Mutations in an antibody Fv modelled against a bacterial acyl carrier protein

The starting design was an antibody Fv that met its target, a bacterial acyl carrier protein, on a mostly helical surface.

Target sequence: MTFKYIIYIVEGNFINNEHRVMDKLITKYNLIFEEIFKIKVTDENKSRLVYKKYSQWDSLAQMTLIQSIEETFRIMIPFDEMMCIDSYEHGLDYLTDKLK

Starting design: VH: DVQLQESGPSLVKPSQTLSLTCSVTGDSISYGRWSWIRKFPGNRLEYMGFVDLKGKTGYNPSLKSRISITRDTSKNQYYLDLNSVTTEDTATYYCANDFDMYWGQGTLVTVSA VL: DIVLTQSPATLSVTPGNSVSLSCRASQSVKKLLHWYQQKSHESPRLLIKYGKILESGIPSRFSGSGSGTDFTLSINSVETEDFGMYFCQQSSSLPYTFGGGTKLEIK

Modelled complex:
Amino acid sequence: MTFKYIIYIVEGNFINNEHRVMDKLITKYNLIFEEIFKIKVTDENKSRLVYKKYSQWDSLAQMTLIQSIEETFRIMIPFDEMMCIDSYEHGLDYLTDKLK
Amino acid sequence: DVQLQESGPSLVKPSQTLSLTCSVTGDSISYGRWSWIRKFPGNRLEYMGFVDLKGKTGYNPSLKSRISITRDTSKNQYYLDLNSVTTEDTATYYCANDFDMYWGQGTLVTVSA
Amino acid sequence: DIVLTQSPATLSVTPGNSVSLSCRASQSVKKLLHWYQQKSHESPRLLIKYGKILESGIPSRFSGSGSGTDFTLSINSVETEDFGMYFCQQSSSLPYTFGGGTKLEIK
Repeated sequence: MTFKYIIYIVEGNFINNEHRVMDKLITKYNLIFEEIFKIKVTDENKSRLVYKKYSQWDSLAQMTLIQSIEETFRIMIPFDEMMCIDSYEHGLDYLTDKLK
Repeated sequence: DVQLQESGPSLVKPSQTLSLTCSVTGDSISYGRWSWIRKFPGNRLEYMGFVDLKGKTGYNPSLKSRISITRDTSKNQYYLDLNSVTTEDTATYYCANDFDMYWGQGTLVTVSA
Repeated sequence: DIVLTQSPATLSVTPGNSVSLSCRASQSVKKLLHWYQQKSHESPRLLIKYGKILESGIPSRFSGSGSGTDFTLSINSVETEDFGMYFCQQSSSLPYTFGGGTKLEIK
């Protein structure tokens, strides 16, 4: 059973398991940002992680981020969907939806 | 800050080739997909085609025998050539980035004898 | 080609009121529908991407909804700077196509 299927099995009334699966997803997602931008992701800085507003998040970093997400979560992100991931928050929303 | 700027002639005679340049600053054309879009009188927009990060092109079938899009990554520029123009090719021509969905200022090209 | 039909063609509104603009696709574009504003003598400005994602720097009075074939751009409490042309664009299938536009004008 892949990580992807574990997330989709845990819908509805299994709140504790959903939190555990979501915590693992967020941990891996944060590590991608932390490695690429050489930062620690915190509740305070998440809102500033915005494509081309955060100074290190340029076009090259975007492509690196997309590739790292694809590799880490074993998904394919079509070219026409890549800019759904234009901020930390929007990227997390996209990933959560994609892994359903 | 990223800017795309179209340049080239504003007047082209029928049967000639329309040639435009898009100069990009603040971003590298080596990443993403870079396109040409035109806006006709009357506000109709037409996606003309693109060149991508591997240099691969894709053209609107309505234009495919007449259109060529090329690039020069060392100059951070990409180009439109539209052959055998007619007065129906009169339009404002925009370069655009399909990835970030931002557009240049646009340049009006009039095709007239 | 995927045809995008925008309605109404012209929408007259008094500043402070809210409006909704419609875009209908001839076949499903899933969520791959984007909204642009174009004011006179300016280039198109991206407002909403992927049906509902507000572009950075765009005021929160703009919102998008819909998926598949039916999409709506909403402007809550229209301001004077909002008047101009609005276009939808699909990126589901090449060639990308655009709607015919809705002109938002002062009543």

Antibody residues are labelled heavy or light and numbered sequentially along each chain; unlabelled residues belong to the target. Heavy Phe99 lay on a largely nonpolar patch around Met63 and Phe79, heavy Asp27 and Asp100 paired with Lys52, and the light chain covered the stretch from Asp80 to His90. All structures and binding changes were computed by a prediction model, and none was measured.

1. Light S56T replaced a CDR-L2 serine that only grazed Lys53. Predicted binding was essentially unchanged, and the starting design was kept. Threonine packed against Lys53, but this small extra contact apparently added little.

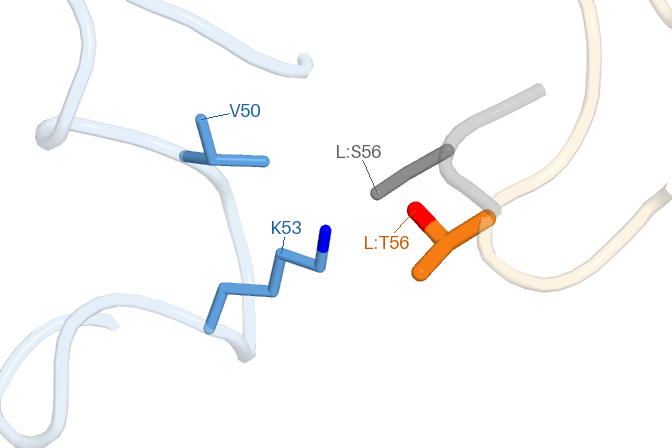
Light S56T beside target Val50 and Lys53, with the old side chain gray, the new one orange and target residues blue. Throughout, dashed lines are the polar contacts of just the one model drawn; the text goes by what most predictions agree on, which may be fewer bonds.

2. Light I53L changed a CDR-L2 isoleucine that rested on His90. The variant came out level in the prediction and was not adopted. Leucine hardly reached His90, suggesting that the isoleucine contact had contributed little.

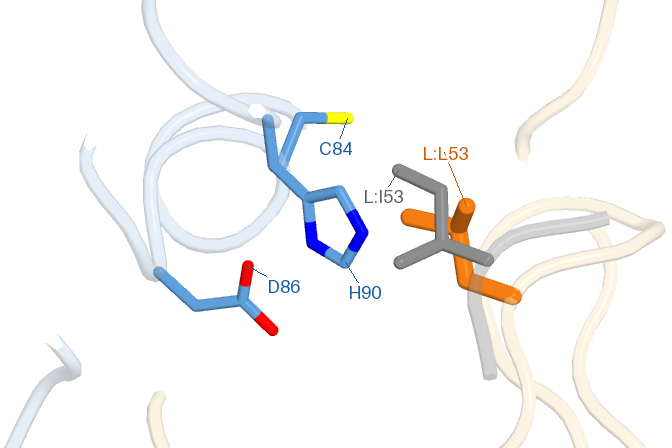
Light I53L with target Cys84, Asp86 and His90.

3. Heavy D100G, light Y50E and light Y96R were combined. Heavy Asp100 had hydrogen-bonded to Tyr51 and paired with Lys52, and light Tyr96 had hydrogen-bonded to Asp80. Light Tyr50 had lain across Asp80, Glu81, Met83 and Cys84, hydrogen-bonding to the backbone of Asp80 and Met83. The variant was predicted to bind far worse. No reliable pose emerged, and the three mutations' effects could not be separated.

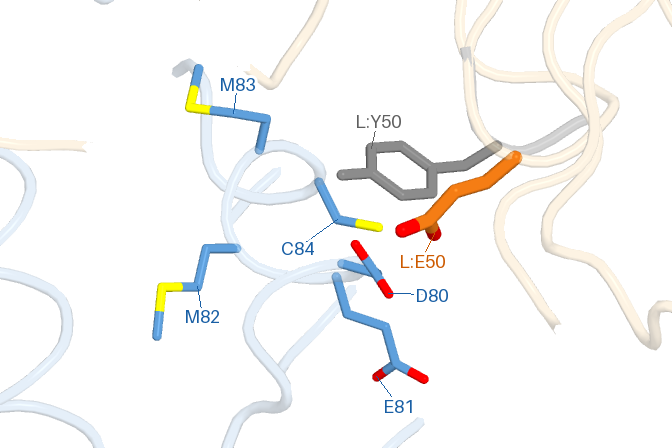
Light Y50E laid onto the earlier design's pose, with target Asp80 to Cys84.

4. Heavy Y31F removed the hydroxyl from a CDR-H1 tyrosine lying against Ser59 and Leu60. The change was computed to be neutral and was not kept. Phenylalanine retained only the Leu60 contact, so the hydroxyl seemed dispensable.

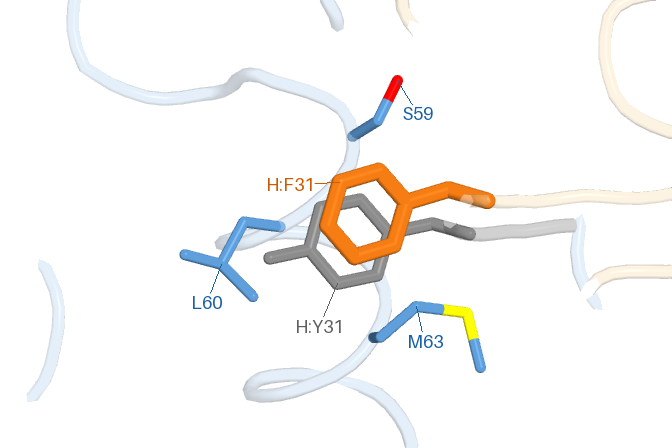
Heavy Y31F with target Ser59, Leu60 and Met63.

5. The next variant carried heavy D27W, heavy Y102P and light Y50F. Heavy Asp27 had paired with Lys52 and hydrogen-bonded to Ser59, heavy Tyr102 had brushed Lys52, and light Tyr50 had bonded to the target backbone. It came out far behind in the prediction, with no dependable pose. The lost carboxylate, the lost light-chain hydroxyl or the rigid proline could each have been responsible.

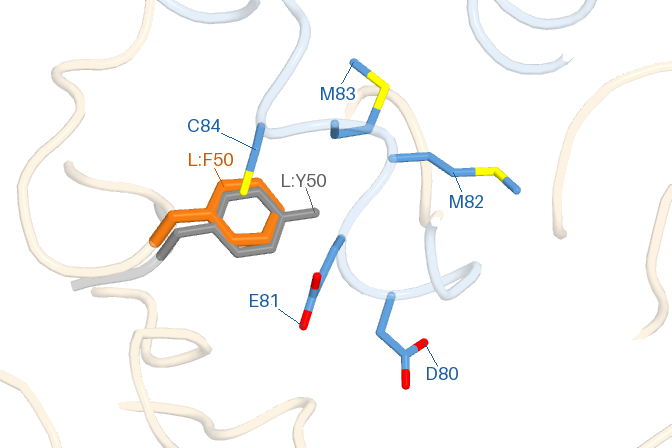
Light Y50F with target Asp80 to Cys84.

6. Light Y50K alone replaced the tyrosine spanning Asp80 to Cys84. It was predicted to impair binding severely, and the complex could not be modelled with confidence. Despite the nearby acidic residues, a flexible positive side chain was apparently no substitute for a flat ring with a hydrogen-bonding hydroxyl.

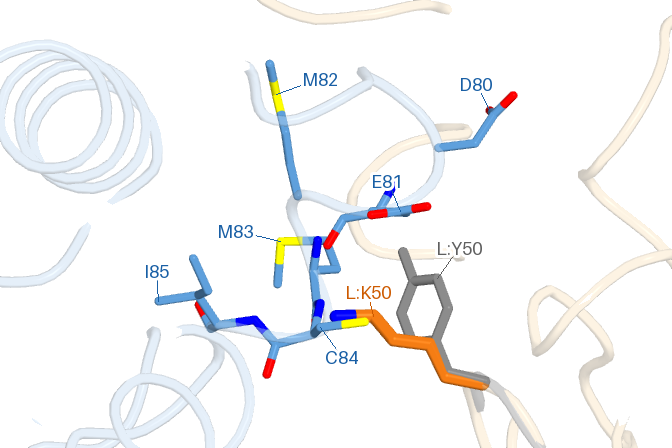
Light Y50K laid onto the earlier design's pose, with target Asp80 to Ile85.

7. Heavy F99L altered the CDR-H3 residue that packed against Gln62, Met63, Phe79, Met82 and Met83. The variant was predicted to bind better and became the best design so far. Leucine kept all these contacts except Gln62, and heavy Asp98 now touched Phe79. A smaller nonpolar side chain may have let the loop settle more closely onto the patch.

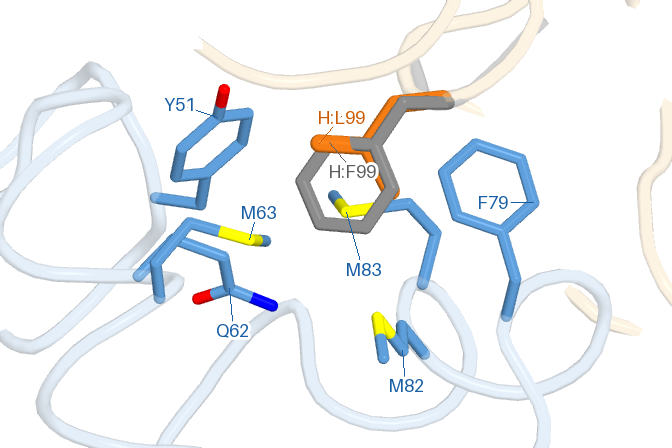
Heavy F99L with target Tyr51, Gln62, Met63, Phe79, Met82 and Met83.

8. Heavy L99M replaced that leucine, which lay against Phe79 and the methionines. The prediction showed no clear difference, so leucine stayed. Methionine touched only Phe79 and Met83, suggesting that a medium-sized nonpolar side chain mattered more than the exact contacts.

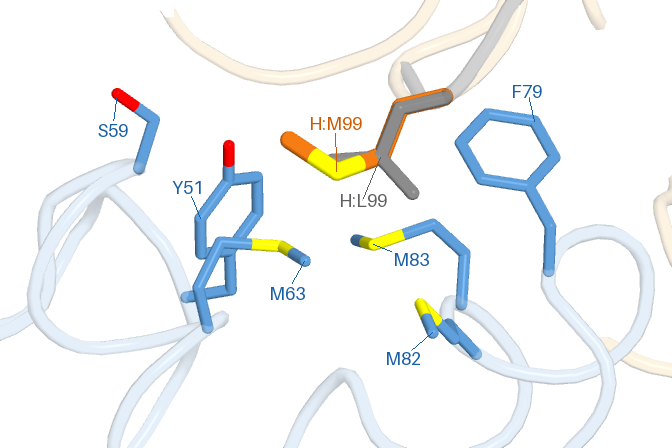
Heavy L99M with target Tyr51, Ser59, Met63, Phe79, Met82 and Met83.

9. Heavy R33D, heavy L99V and light Y50V were introduced together. Heavy Arg33 had packed on Phe79 and paired with Asp80, heavy Leu99 had occupied the nonpolar patch, and light Tyr50 had covered Asp80 to Cys84. The combination was computed to be strongly unfavorable and gave no trustworthy pose. Charge reversal beside Asp80 and reduced packing were both plausible causes.

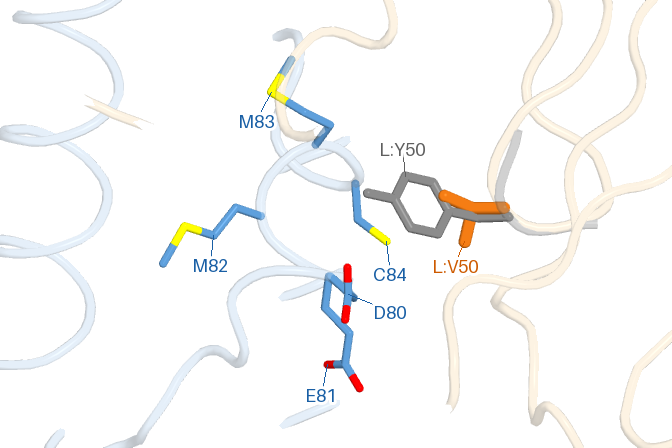
Light Y50V laid onto the earlier design's pose, with target Asp80 to Cys84.

10. Heavy L99N put an amide of similar size in place of the leucine on the methionine-rich patch. The variant was predicted to bind worse. Asparagine touched only Phe79, and new contacts from heavy Tyr31 and heavy Leu53 to Met63 did not compensate. A polar group probably suited this oily surface poorly.

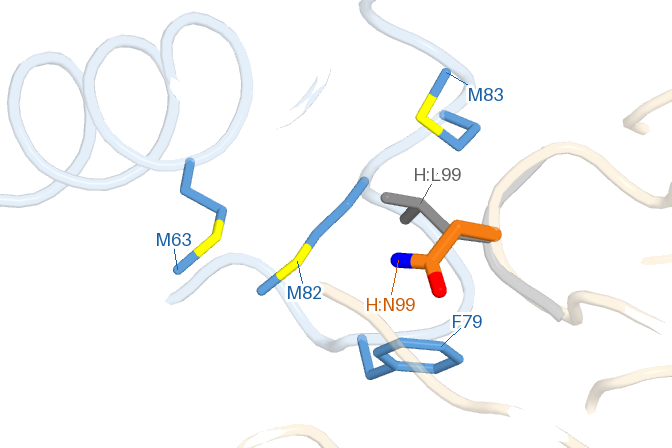
Heavy L99N with target Met63, Phe79, Met82 and Met83.

11. Heavy Y31E replaced the tyrosine that now packed on Leu60 alone. It came out far behind in the prediction. Glutamate scarcely met Ser59 or Leu60, and probably failed to cover the leucine while bringing a charge close to it.

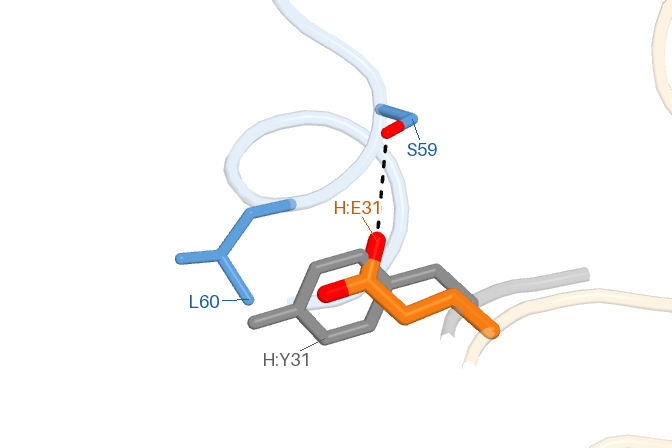
Heavy Y31E with target Ser59 and Leu60.

12. Heavy D100A, light Y50H and light Y96I changed the residues bonded, respectively, to Tyr51 and Lys52, to the Asp80 and Met83 backbone, and to Asp80. The variant was predicted to bind much worse, and its pose was unresolved. Losing several polar anchors at once was the likely cause, though no single mutation could be blamed.

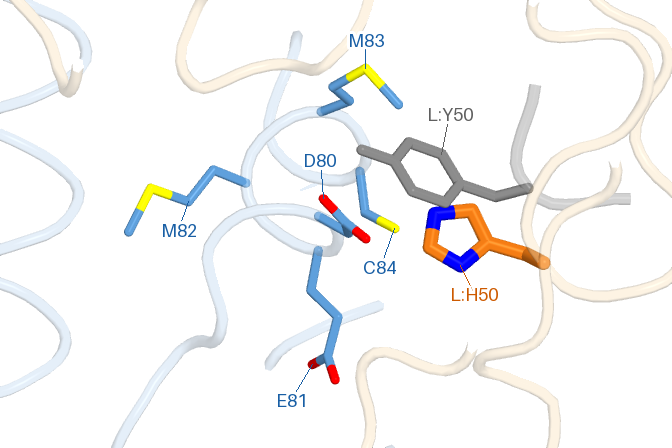
Light Y50H with target Asp80 to Cys84.

13. Heavy Y31I again changed the tyrosine on Leu60. It was predicted to improve binding and joined heavy F99L in the best design so far. Isoleucine packed against both Ser59 and Leu60. A compact, branched hydrophobe seemed to fit here better than either aromatic ring, and far better than a charge.

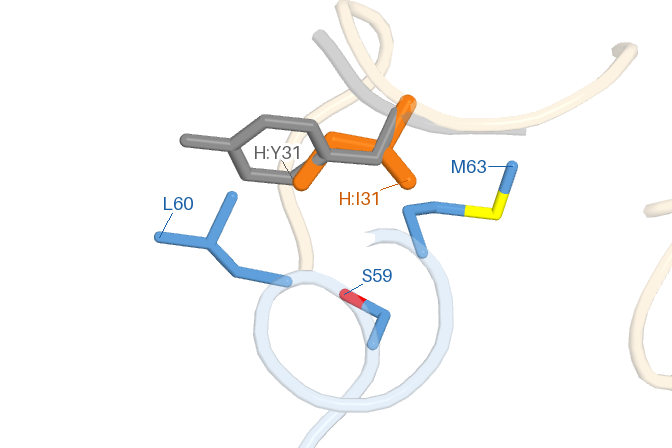
Heavy Y31I with target Ser59, Leu60 and Met63.

14. Heavy D98E, light I53Y and light Y96K replaced residues touching Phe79, His90 and Asp80, respectively. The variant came out ahead in the prediction, and all three were carried forward. Light Lys96 formed a salt bridge with Asp80, and light Tyr53 packed on His90. Heavy Glu98 stayed on Phe79 but brought its negative charge near Asp80. Elsewhere, heavy Leu99 gained Ser59 and lost Met82, light Leu32 reached Glu81, and light Glu55 no longer sat near the like-charged Asp86. The new salt bridge and the eased repulsion may have helped, but no mutation was tested alone.

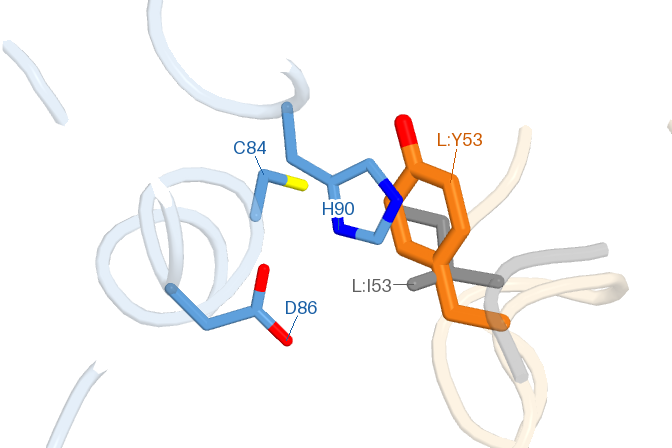
Light I53Y with target Cys84, Asp86 and His90.

15. Light K30R changed a CDR-L1 lysine that had no consistent target contact. Predicted binding stayed about the same, and lysine was retained. Arginine formed a salt bridge with Glu81, which may have been too exposed to water to add much.

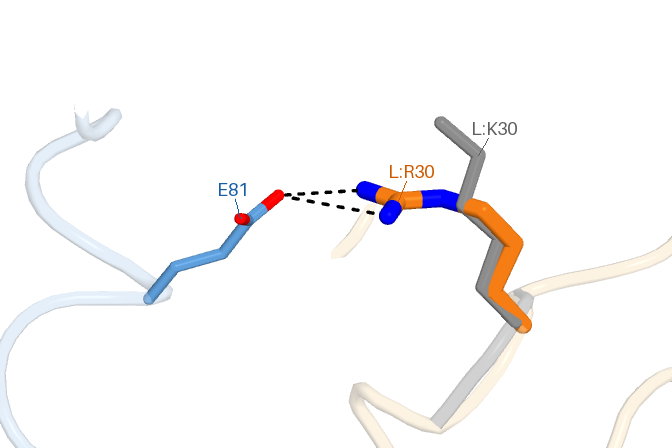
Light K30R with target Glu81.

16. Heavy E98A, heavy L99W and light S56E were combined. Heavy Glu98 had packed on Phe79, heavy Leu99 had covered the nonpolar patch, and light Ser56 had by then hydrogen-bonded to Lys53. The variant was computed to be unfavorable and was dropped. Light Glu56 paired with Lys53 and light Tyr53 hydrogen-bonded to Asp93, but heavy Ala98 hardly reached Phe79, heavy Trp99 lost Ser59, and light Tyr50 lost Glu81. Poorer CDR-H3 packing may have outweighed the polar gains.

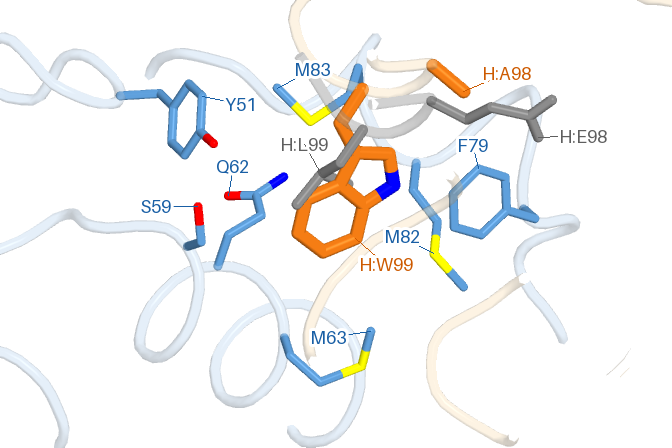
Heavy L99W and heavy E98A with target Tyr51, Ser59, Gln62, Met63, Phe79, Met82 and Met83.

The best design overall was variant 14, carrying heavy Y31I, D98E and F99L with light I53Y and Y96K. It was predicted to bind far better than the start, with a confidently modelled interface.

Final design: VH: DVQLQESGPSLVKPSQTLSLTCSVTGDSISIGRWSWIRKFPGNRLEYMGFVDLKGKTGYNPSLKSRISITRDTSKNQYYLDLNSVTTEDTATYYCANELDMYWGQGTLVTVSA VL: DIVLTQSPATLSVTPGNSVSLSCRASQSVKKLLHWYQQKSHESPRLLIKYGKYLESGIPSRFSGSGSGTDFTLSINSVETEDFGMYFCQQSSSLPKTFGGGTKLEIK

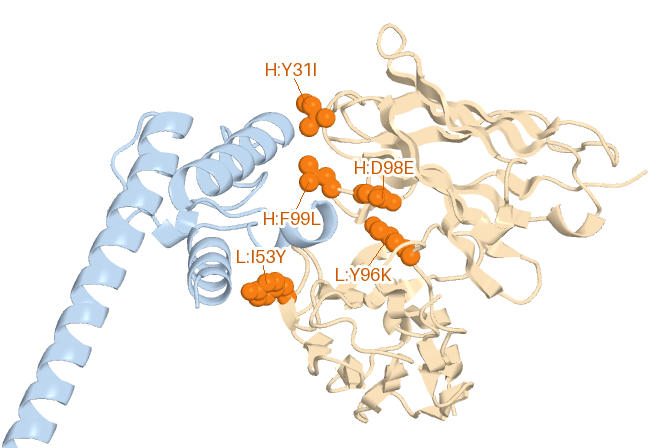
The final complex, with the target pale blue, the binder pale orange and the side chains that differ from the start as orange spheres.

For this target, the predictions favored medium-sized aliphatic side chains on the nonpolar surface: leucine or methionine at heavy 99 against Phe79 and Met83, and isoleucine at heavy 31 against Leu60. Asparagine at the first position and glutamate at the second were unfavorable. The predictions also favored keeping light Tyr50 across Asp80 to Cys84. Every variant lacking it lost a reliable pose, although only lysine was tried alone.

Around this core, the favored design largely matched the target's charges, with heavy Asp27 and Asp100 at Lys52, heavy Arg33 and light Lys96 at Asp80, and light Lys49 at Asp86, though none of these pairs was tested in isolation. Extra contacts at Lys53 or Glu81 brought no predicted gain by themselves, and are unlikely to justify disturbing the core packing or the tyrosine's backbone hydrogen bonds.